An exposed β-strand poses a mixed chemical problem: its backbone needs hydrogen-bond partners, while the hydrophobic and charged side chains around it need different kinds of neighbors. Here the strand belonged to FAD synthase from Nitrososphaerota, possibly a single domain of it, and the partner was a 66-residue minibinder. All structures and outcomes below are a structural model's predictions, plausible but untested by experiment.

Target sequence: MLKSSKRVILSSIYVSQIDGTNPIERIKEKTAWSDDQINSEIDDLIKNQFVNEDKKSLTESGRSSLKVVLAGGVFDIIHPGHIYTLNAAKELGDVLVVVVATDNTTVKMKKRQPLHSQEQRQELVNSLSMVDLCLIGQEEKKSI

Starting binder: QFLSPLIEVNFDGRTVIFIFAGKFSKEDLEEMFEEAKKALKKLDPDFSEEELEEILEKFREALEAQ

Computed backbone of the complex, before any changes:
């Protein structure tokens, strides 16, 4: 049974594997821990075979200890319903990844340009405390 | 409560939960899912095309039950 501190580390390594960021920096942003505290927790997770020796990737056991929630949507003008839904989604798992619809898909669905660009919508959703990672949906991004 | 069905899948111990925030037609959800499918491959590069199609089929079934 893993403590919440170790789950923060595991989820941070998981997210950093996706976006290529430094997991130590992500952990420092989420906690007030020193580098020594973070490295000690990572060393324990390596010893228990949840984290690989590279300190940057999860083992199969580490990955299997996490529930990943994927939430899709447009999120053009964030309102309380979005916040309620994202909080509820985060409570279901350990990692909340949000995928915002591209501008092109939003235009197809809504029949008009979104008020905020996909990059602006990503930035806003990334600022929400319950969101661990926000991605823009993946169509062919030819010139953006 | 959630505005779309909630879909939970487990592939060899890897649990992923799906939801869409907002109210969308079935056609809109299919298009958004195609974009999210590529994101799923980034989240876990071992997801096979067959596994991703199973997720989509479960989502379609949940929508039809509404």
């Amino acid at each position: 049974m893993l403590k919440s501190s170790k789950r923060v580390i595991l989820s941070s390594i998981y997210v950093s594997q996706i976006d290529g960021t430094n997991p130590i920096e992500r952990i420092k942003e989420k906690t007030a821990w020193s580098d020594d505290q973070i490295n000690s927790e990572i060393d324990d997770l390596i010893k228990n075979q949840f984290v690989n020796e590279d300190k940057k990737s999860l083992t199969e056991s580490g990955r299997s200890s996490l529930k990943v929630v994927l939430a899709g949507g447009v999120f053009d003008i964030i309102h309380p319903g979005h916040i309620y839904t994202l909080n509820a989604a985060k409570e279901l798992g350990d990692v909340l990844v949000v995928v915002v619809a591209t501008d092109n898909t939003t235009v197809k669905m809504k029949k008009r340009q979104p008020l905020h660009s996909q990059e602006q919508r990503q930035e806003l959703v990334n600022s929400l405390s319950m969101v661990d990672l926000c991605l823009i949906g993946q169509e062919e991004k030819k010139s953006i | 409560q959630f505005l779309s069905p909630l879909i939970e899948v487990n592939f060899d111990g890897r649990t992923v939960i799906f939801i869409f925030a907002g109210k969308f037609s079935k056609e809109d959800l299919e298009e958004m899912f195609e974009e999210a499918k590529k994101a799923l491959k980034k989240l876990d590069p071992d997801f096979s095309e067959e596994e991703l199609e199973e997720i989509l089929e479960k989502f379609r079934e949940a929508l039809e039950a509404q």

The binder's second strand paired with target Val68, Leu70 and Gly72, and its first helix lay alongside. Each variant was compared with the best design so far, the reference, initially the starting binder.

## Variant 1

Changing binder Thr15 to Asp and Asp28 to Val made predicted binding much weaker. Asp15 kept the backbone pairing with target Val68, and Val28 still met target Met109, although binder Phe24 left target Val74. These contacts explained little, but Asp generally suits a strand less well than Thr.

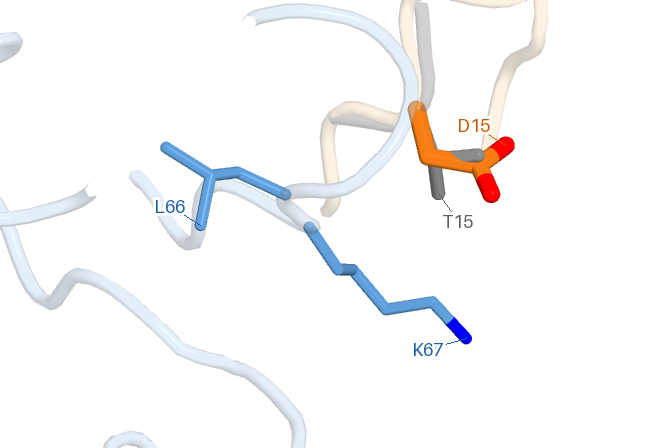
Binder Thr15 to Asp near target Leu66 and Lys67, with the old side chain gray, the new one orange and target residues blue. Each close-up shows one of several predicted models, with close polar atoms joined by dashes; the text goes by what most predictions agree on, which may be fewer bonds.

## Variant 2

Binder Phe18 to Leu with Ala36 to Phe was predicted to stabilize the complex. Ala36 had only grazed target Leu70, whereas Phe36 lay against Leu70, Gly72 and Val99. Leu18 gave up most of Phe18's contact with target Leu70. Moving aromatic bulk from strand to helix probably covered this hydrophobic patch better. Both changes entered the reference.

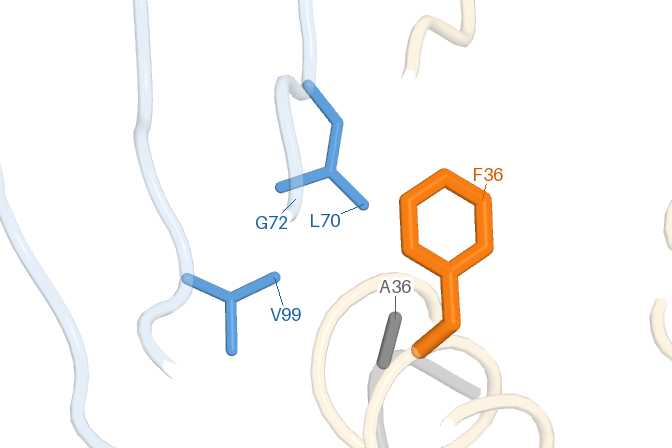
Binder Ala36 to Phe beside target Leu70, Gly72 and Val99.

## Variant 3

With binder Asp12 to Asn and Lys42 to Glu, computed binding was essentially unchanged. Residue 12 stayed peripheral, while Glu42 rested more fully on target Ile18 and Leu135 than Lys had. Binder Arg14 gained a salt bridge to target Glu60 and binder Glu8 lost one to target Lys67, perhaps an even trade. The reference was kept.

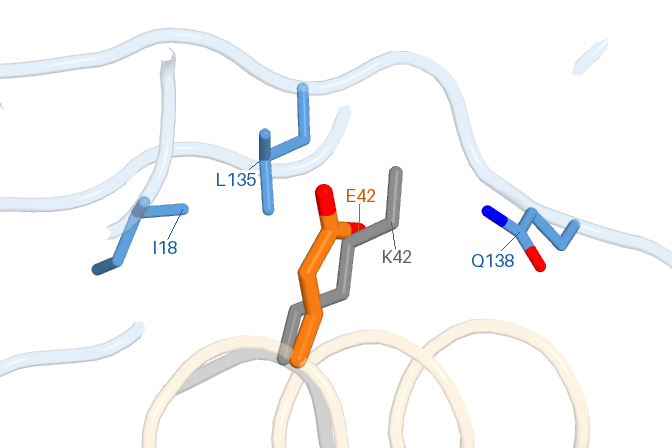
Binder Lys42 to Glu near target Ile18, Leu135 and Gln138.

## Variant 4

Binder Phe20 to Gln and Phe24 to Gln left predicted binding about level. Gln20 loosened the contact with target Gly72, and Gln24 retained target Met109 but lost Val74 and Lys110. Neither ring seemed essential, though the reference retained both.

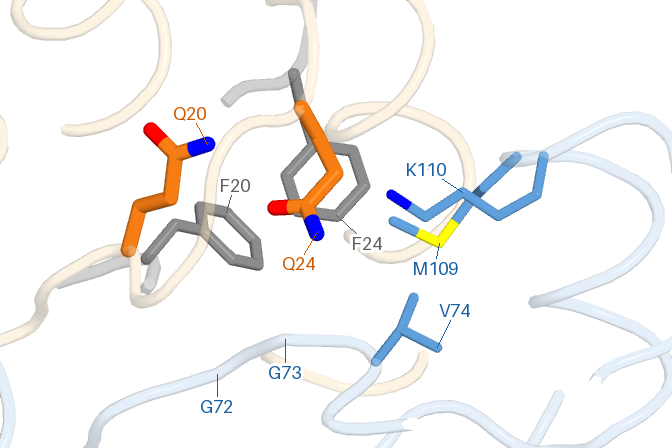
Binder Phe24 to Gln and Phe20 to Gln near target Gly72, Gly73, Val74, Met109 and Lys110.

## Variant 5

Computed binding went down with binder Leu18 to Val and Glu35 to Met. Val18, like Leu, scarcely reached target Leu70. Glu35 had hydrogen-bonded to the backbone of target Thr102 and to Thr102 and Thr105 themselves. Met35 lay against target Val99, Ala101 and Gly137 instead, and this nonpolar contact probably did not repay the lost bonds.

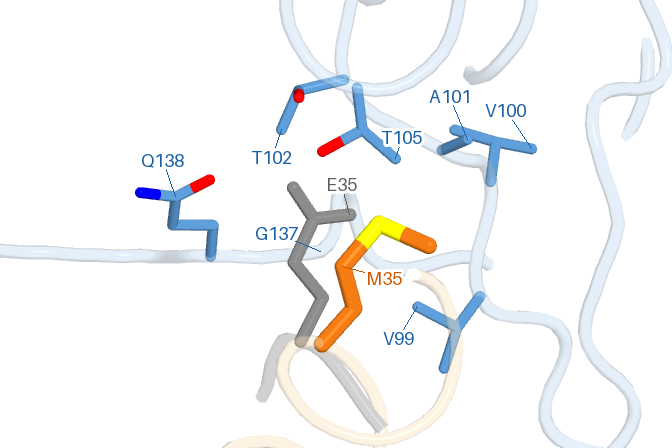
Binder Glu35 to Met among target Val99, Ala101, Thr102, Thr105 and Gly137.

## Variant 6

Binder Leu18 to Ile and Lys42 to Asn gave weaker predicted binding. Both positions remained marginal, with Ile18 near target Leu70 and Asn42 near target Ile18 and Leu135. Elsewhere, the backbone of binder residues 13 and 15 lost hydrogen bonds to target Ser64 and Arg63. A β-branched residue 18 may have shifted the strand, but the cause was unclear.

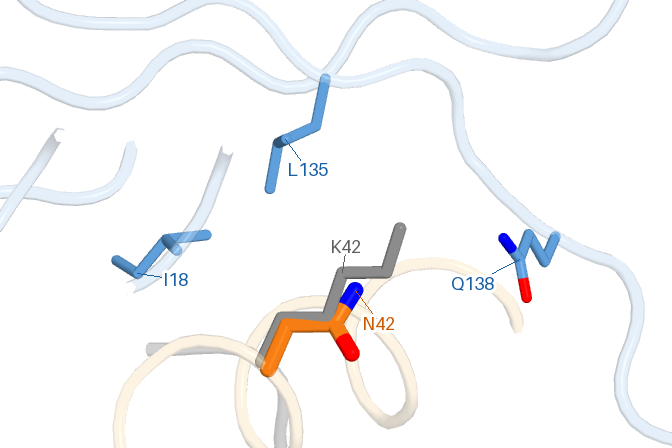
Binder Lys42 to Asn near target Ile18, Leu135 and Gln138.

## Variant 7

Changing binder Asp28 to Asn and Phe36 to Ala was predicted to destabilize the complex. Neutral Asn28 still touched target Met109 but lost the salt bridge that Asp made with target Lys111 in this reference. Ala36 withdrew from target Gly72 and Val99 and only brushed Leu70. Either the missing charge or the uncovered patch could have been responsible.

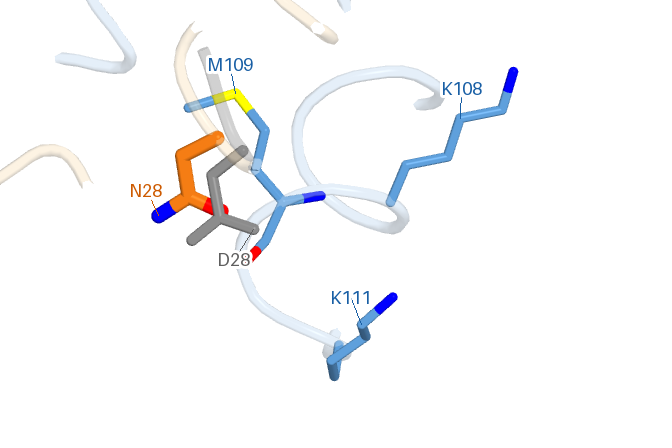
Binder Asp28 to Asn near target Lys108, Met109 and Lys111.

## Variant 8

Predicted binding fell sharply with binder Ile17 to Glu and Glu35 to Asp. Glu17 kept its strand pairing and formed a salt bridge with target Lys67, but gave up Ile's hydrophobic contacts with target Val69 and Leu92. Asp35, one carbon shorter than Glu, bonded to the backbone of target Gln138 instead of Thr102 and Thr105. Charge alone apparently could not replace reach.

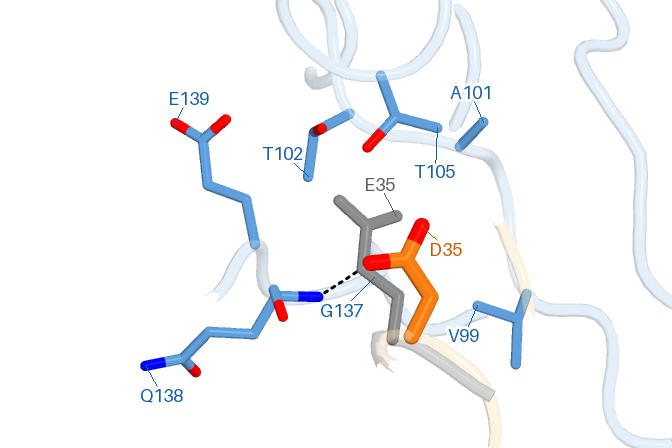
Binder Glu35 to Asp near target Thr102, Thr105, Gly137 and Gln138.

## Variant 9

Binder Ala21 to Asn together with Asp28 to Leu was predicted to destabilize the complex greatly. Asn21 kept Ala's contacts with target Gly72 and Phe75, placing a polar amide beside an aromatic ring. Leu28 added contact with target Lys108 but could not pair with Lys111. Both changes plausibly mismatched their surroundings.

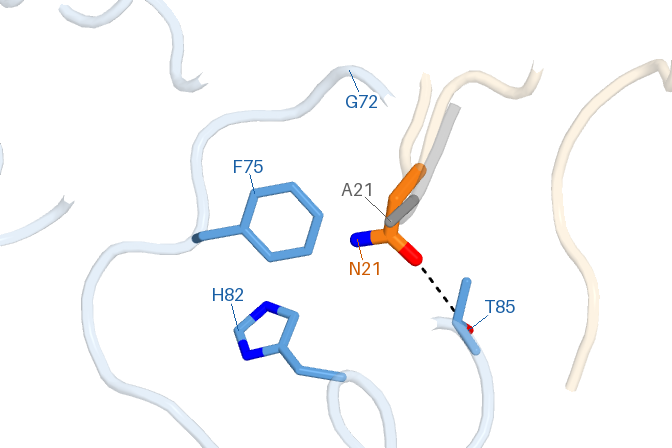
Binder Ala21 to Asn near target Gly72, Phe75, His82 and Thr85.

## Variant 10

For binder Phe24 to Met and Glu35 to Asn, predicted binding was far weaker. Met24 made no lasting contact where Phe had touched target Val74, Met109 and Lys110. Asn35 kept hydrogen bonds to target Thr105 and the Thr102 backbone, but lost the other bond to Thr102 and contact with Gln138 and Glu139. Since Gln24 had been tolerated, position 35 was the likelier cause.

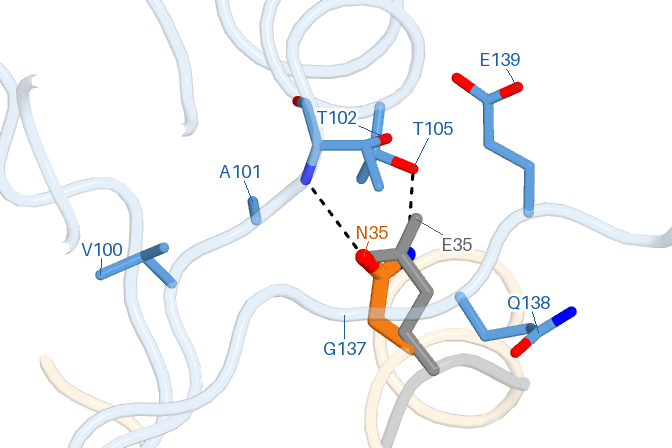
Binder Glu35 to Asn near target Thr102, Thr105, Gly137, Gln138 and Glu139.

## Variant 11

Binder Glu31 to Trp and Ala39 to Leu sent computed binding steeply down. Trp31 kept contact with target Lys108 but lost Met109, and removed an acid from a lysine-rich area. Ala39 had sat against target Leu70 and Val99; Leu39 left Leu70 and reached Leu135 and Gln138. The larger side chains may have kept the helix from seating closely.

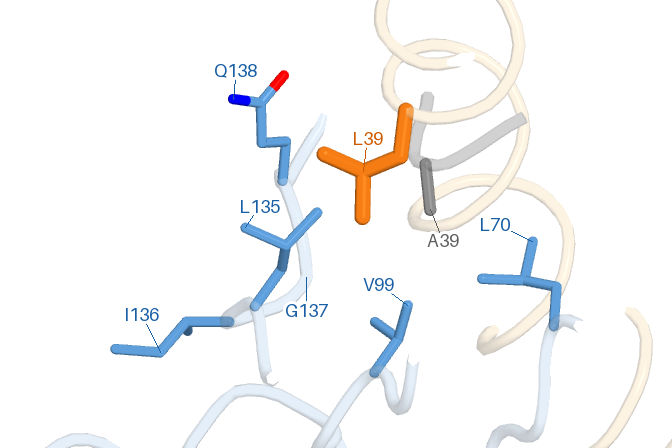
Binder Ala39 to Leu among target Leu70, Val99, Leu135 and Gln138.

## Variant 12

Predicted binding weakened with binder Phe2 to His and Leu43 to Thr. Phe2 had contacted target Gly81 and Thr85, whereas His2 found no stable partner. Thr43 kept the backbone bond to target Tyr14 and contact with Val97, but exchanged Val68 and Leu70 for Ile18. Both replacements were more polar and probably buried less hydrophobic surface.

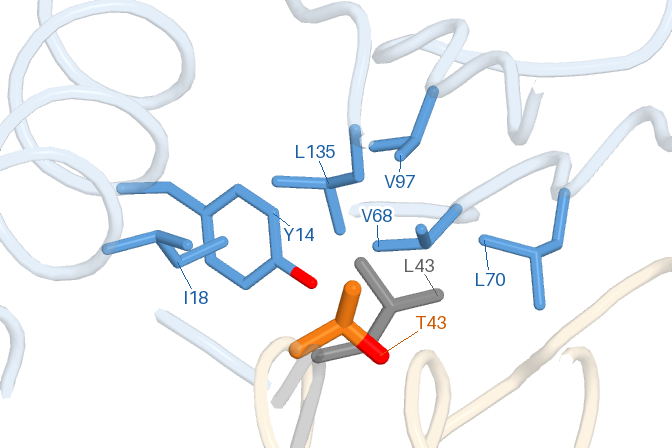
Binder Leu43 to Thr near target Tyr14, Ile18, Val68, Leu70 and Val97.

## Variant 13

Binder Gly13 to Glu with Phe20 to Leu lowered computed binding. Glu13 lost the backbone hydrogen bond to target Ser64, and Leu20 only skimmed target Gly72. A similar retreat by Gln20 had been tolerated, which suggested that the loop depended on glycine's backbone freedom.

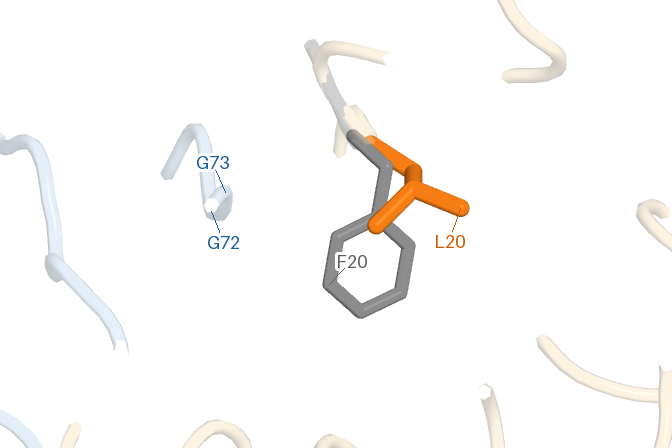
Binder Phe20 to Leu beside target Gly72 and Gly73.

## Variant 14

With binder Ile19 to Leu and Ala21 to Ile, predicted binding was stronger. Leu19 preserved the pairing with target Leu70 and Gly72 and the contact with Ala71. Ile21 kept Ala's contacts with target Gly72 and Phe75 and added Ala71, Thr85 and Leu86. Binder Phe2 and Leu3 also gained contact with target His82 and Thr85, respectively. Filling a largely nonpolar pocket was a likely explanation, though neither change was tried alone. This variant became the reference.

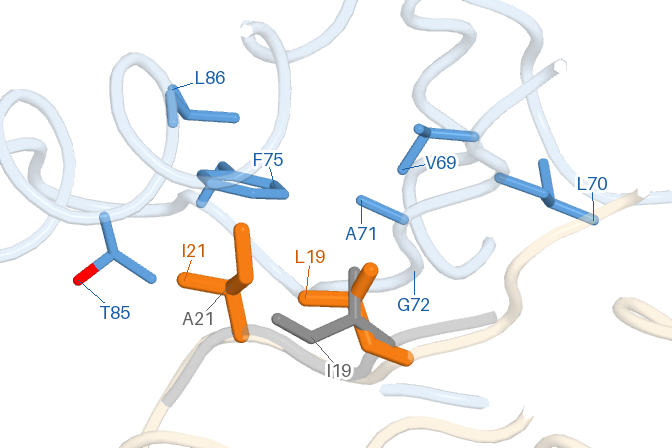
Binder Ala21 to Ile and Ile19 to Leu near target Leu70, Ala71, Gly72, Phe75, Thr85 and Leu86.

## Variant 15

Changing binder Glu34 to Asn and Leu40 to Phe was predicted to destabilize the complex severely. Asn34 ended a like-charge approach to target Glu140 but also lost the contact. Phe40 touched target Leu70, as Leu had. Backbone bonds from binder residues 13 and 15 to target Ser64 and Arg63 disappeared, possibly because the ring crowded the neighboring strand.

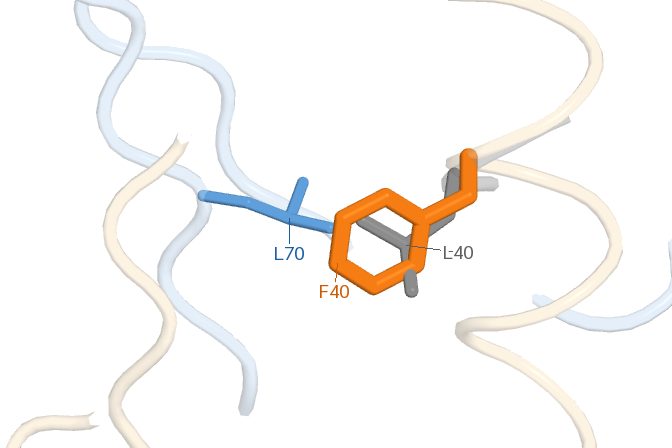
Binder Leu40 to Phe beside target Leu70.

## Variant 16

Binder Glu34 to Lys and Asp44 to Glu brought computed binding down. Despite its opposite charge, Lys34 formed no salt bridge with target Glu140 and only brushed Gln138. Glu44 kept the salt bridge to target Arg63 and added a hydrogen bond to Tyr14. These local contacts did not explain the decline, although binder Phe2 lost target His79 and His82.

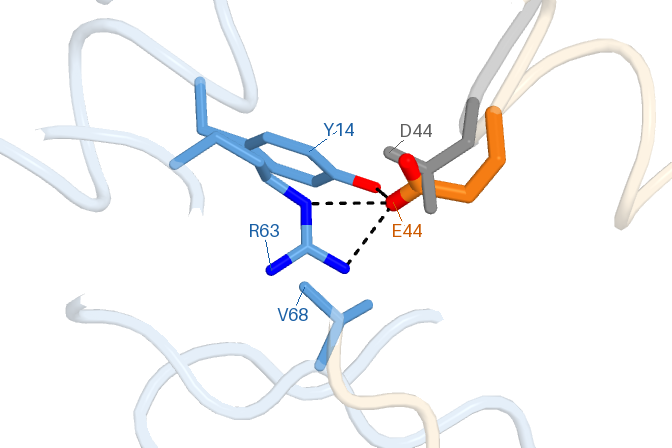
Binder Asp44 to Glu near target Tyr14, Arg63 and Val68.

## Variant 17

Binder Gly13 to Val and Lys38 to Ser made predicted binding much weaker. Val13, like Glu13 earlier, lost the backbone bond to target Ser64, again suggesting a need for glycine. Ser38 kept contact with target Gln138 and added a bond to its backbone, but removed a positive charge from an acidic neighborhood.

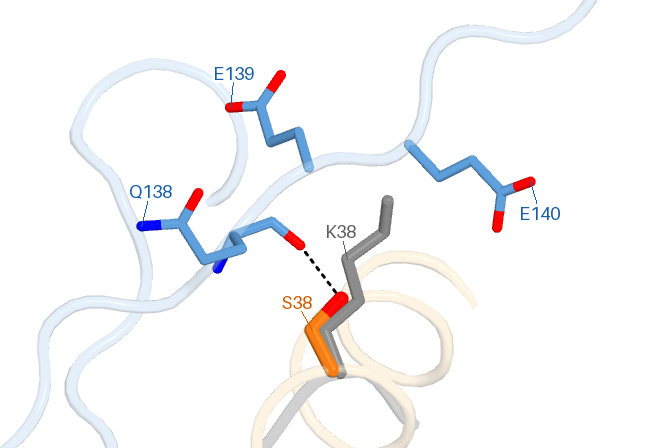
Binder Lys38 to Ser near target Gln138, Glu139 and Glu140.

## Variant 18

Computed binding dropped steeply with binder Val16 to Arg and Glu35 to Ile. Val16 had lightly touched target Arg63, Val68 and Leu70, whereas Arg16 brought a like charge close to Arg63. Ile35 lay against target Val99, Ala101 and Thr105 without any of Glu's hydrogen bonds. Repulsion and lost polar bonding probably both contributed.

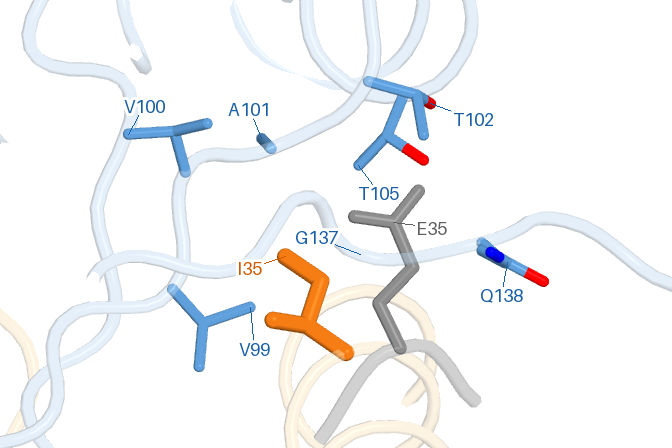
Binder Glu35 to Ile among target Val99, Ala101, Thr102 and Thr105.

## The final design and what the site favors

Variant 14 was the best overall, carrying Phe18 to Leu, Ile19 to Leu, Ala21 to Ile and Ala36 to Phe. Its predicted binding was far stronger than the starting binder's, and its interface was modelled with confidence.

Final binder: QFLSPLIEVNFDGRTVILLFIGKFSKEDLEEMFEEFKKALKKLDPDFSEEELEEILEKFREALEAQ

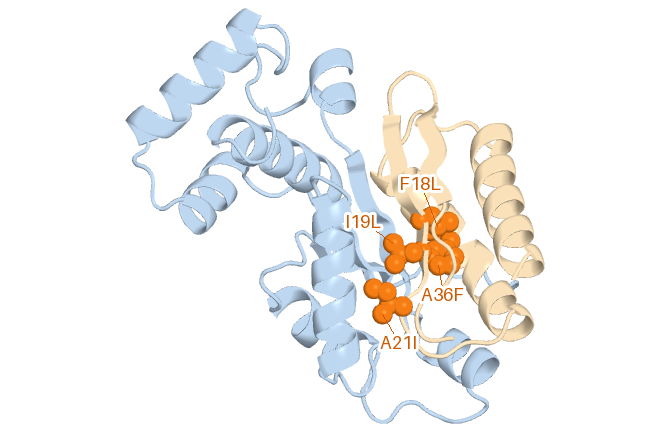
The final complex, with the target pale blue, the binder pale orange and side chains that differ from the start as orange spheres.

Because changes came in pairs, preferences at single positions remain inferences. The predictions favor a strand whose residues 15, 17, 19 and 21 pair with target Val68, Leu70 and Gly72. They favor hydrophobic side chains along it, particularly Ile17 against target Val69 and Leu92, and Ile21 against target Phe75 and Leu86. On the binder helix, aromatic Phe36, small Ala39 and aliphatic Leu40 and Leu43 suit the patch around target Leu70 and Val99.

Among polar positions, the predictions favor binder Glu35, long enough to bond with target Thr102 and Thr105; every variant replacing it had weaker computed binding. They also favor Gly13 beside target Ser64, Asp28 near the target's lysines, and Asp44 opposite target Arg63. Binder positions 12, 20, 24 and 42 tolerated some polar replacements. The predictions argue against polar residues at binder positions 17, 21 and 43, extra bulk at 39 and 40, and added positive charge near target Arg63.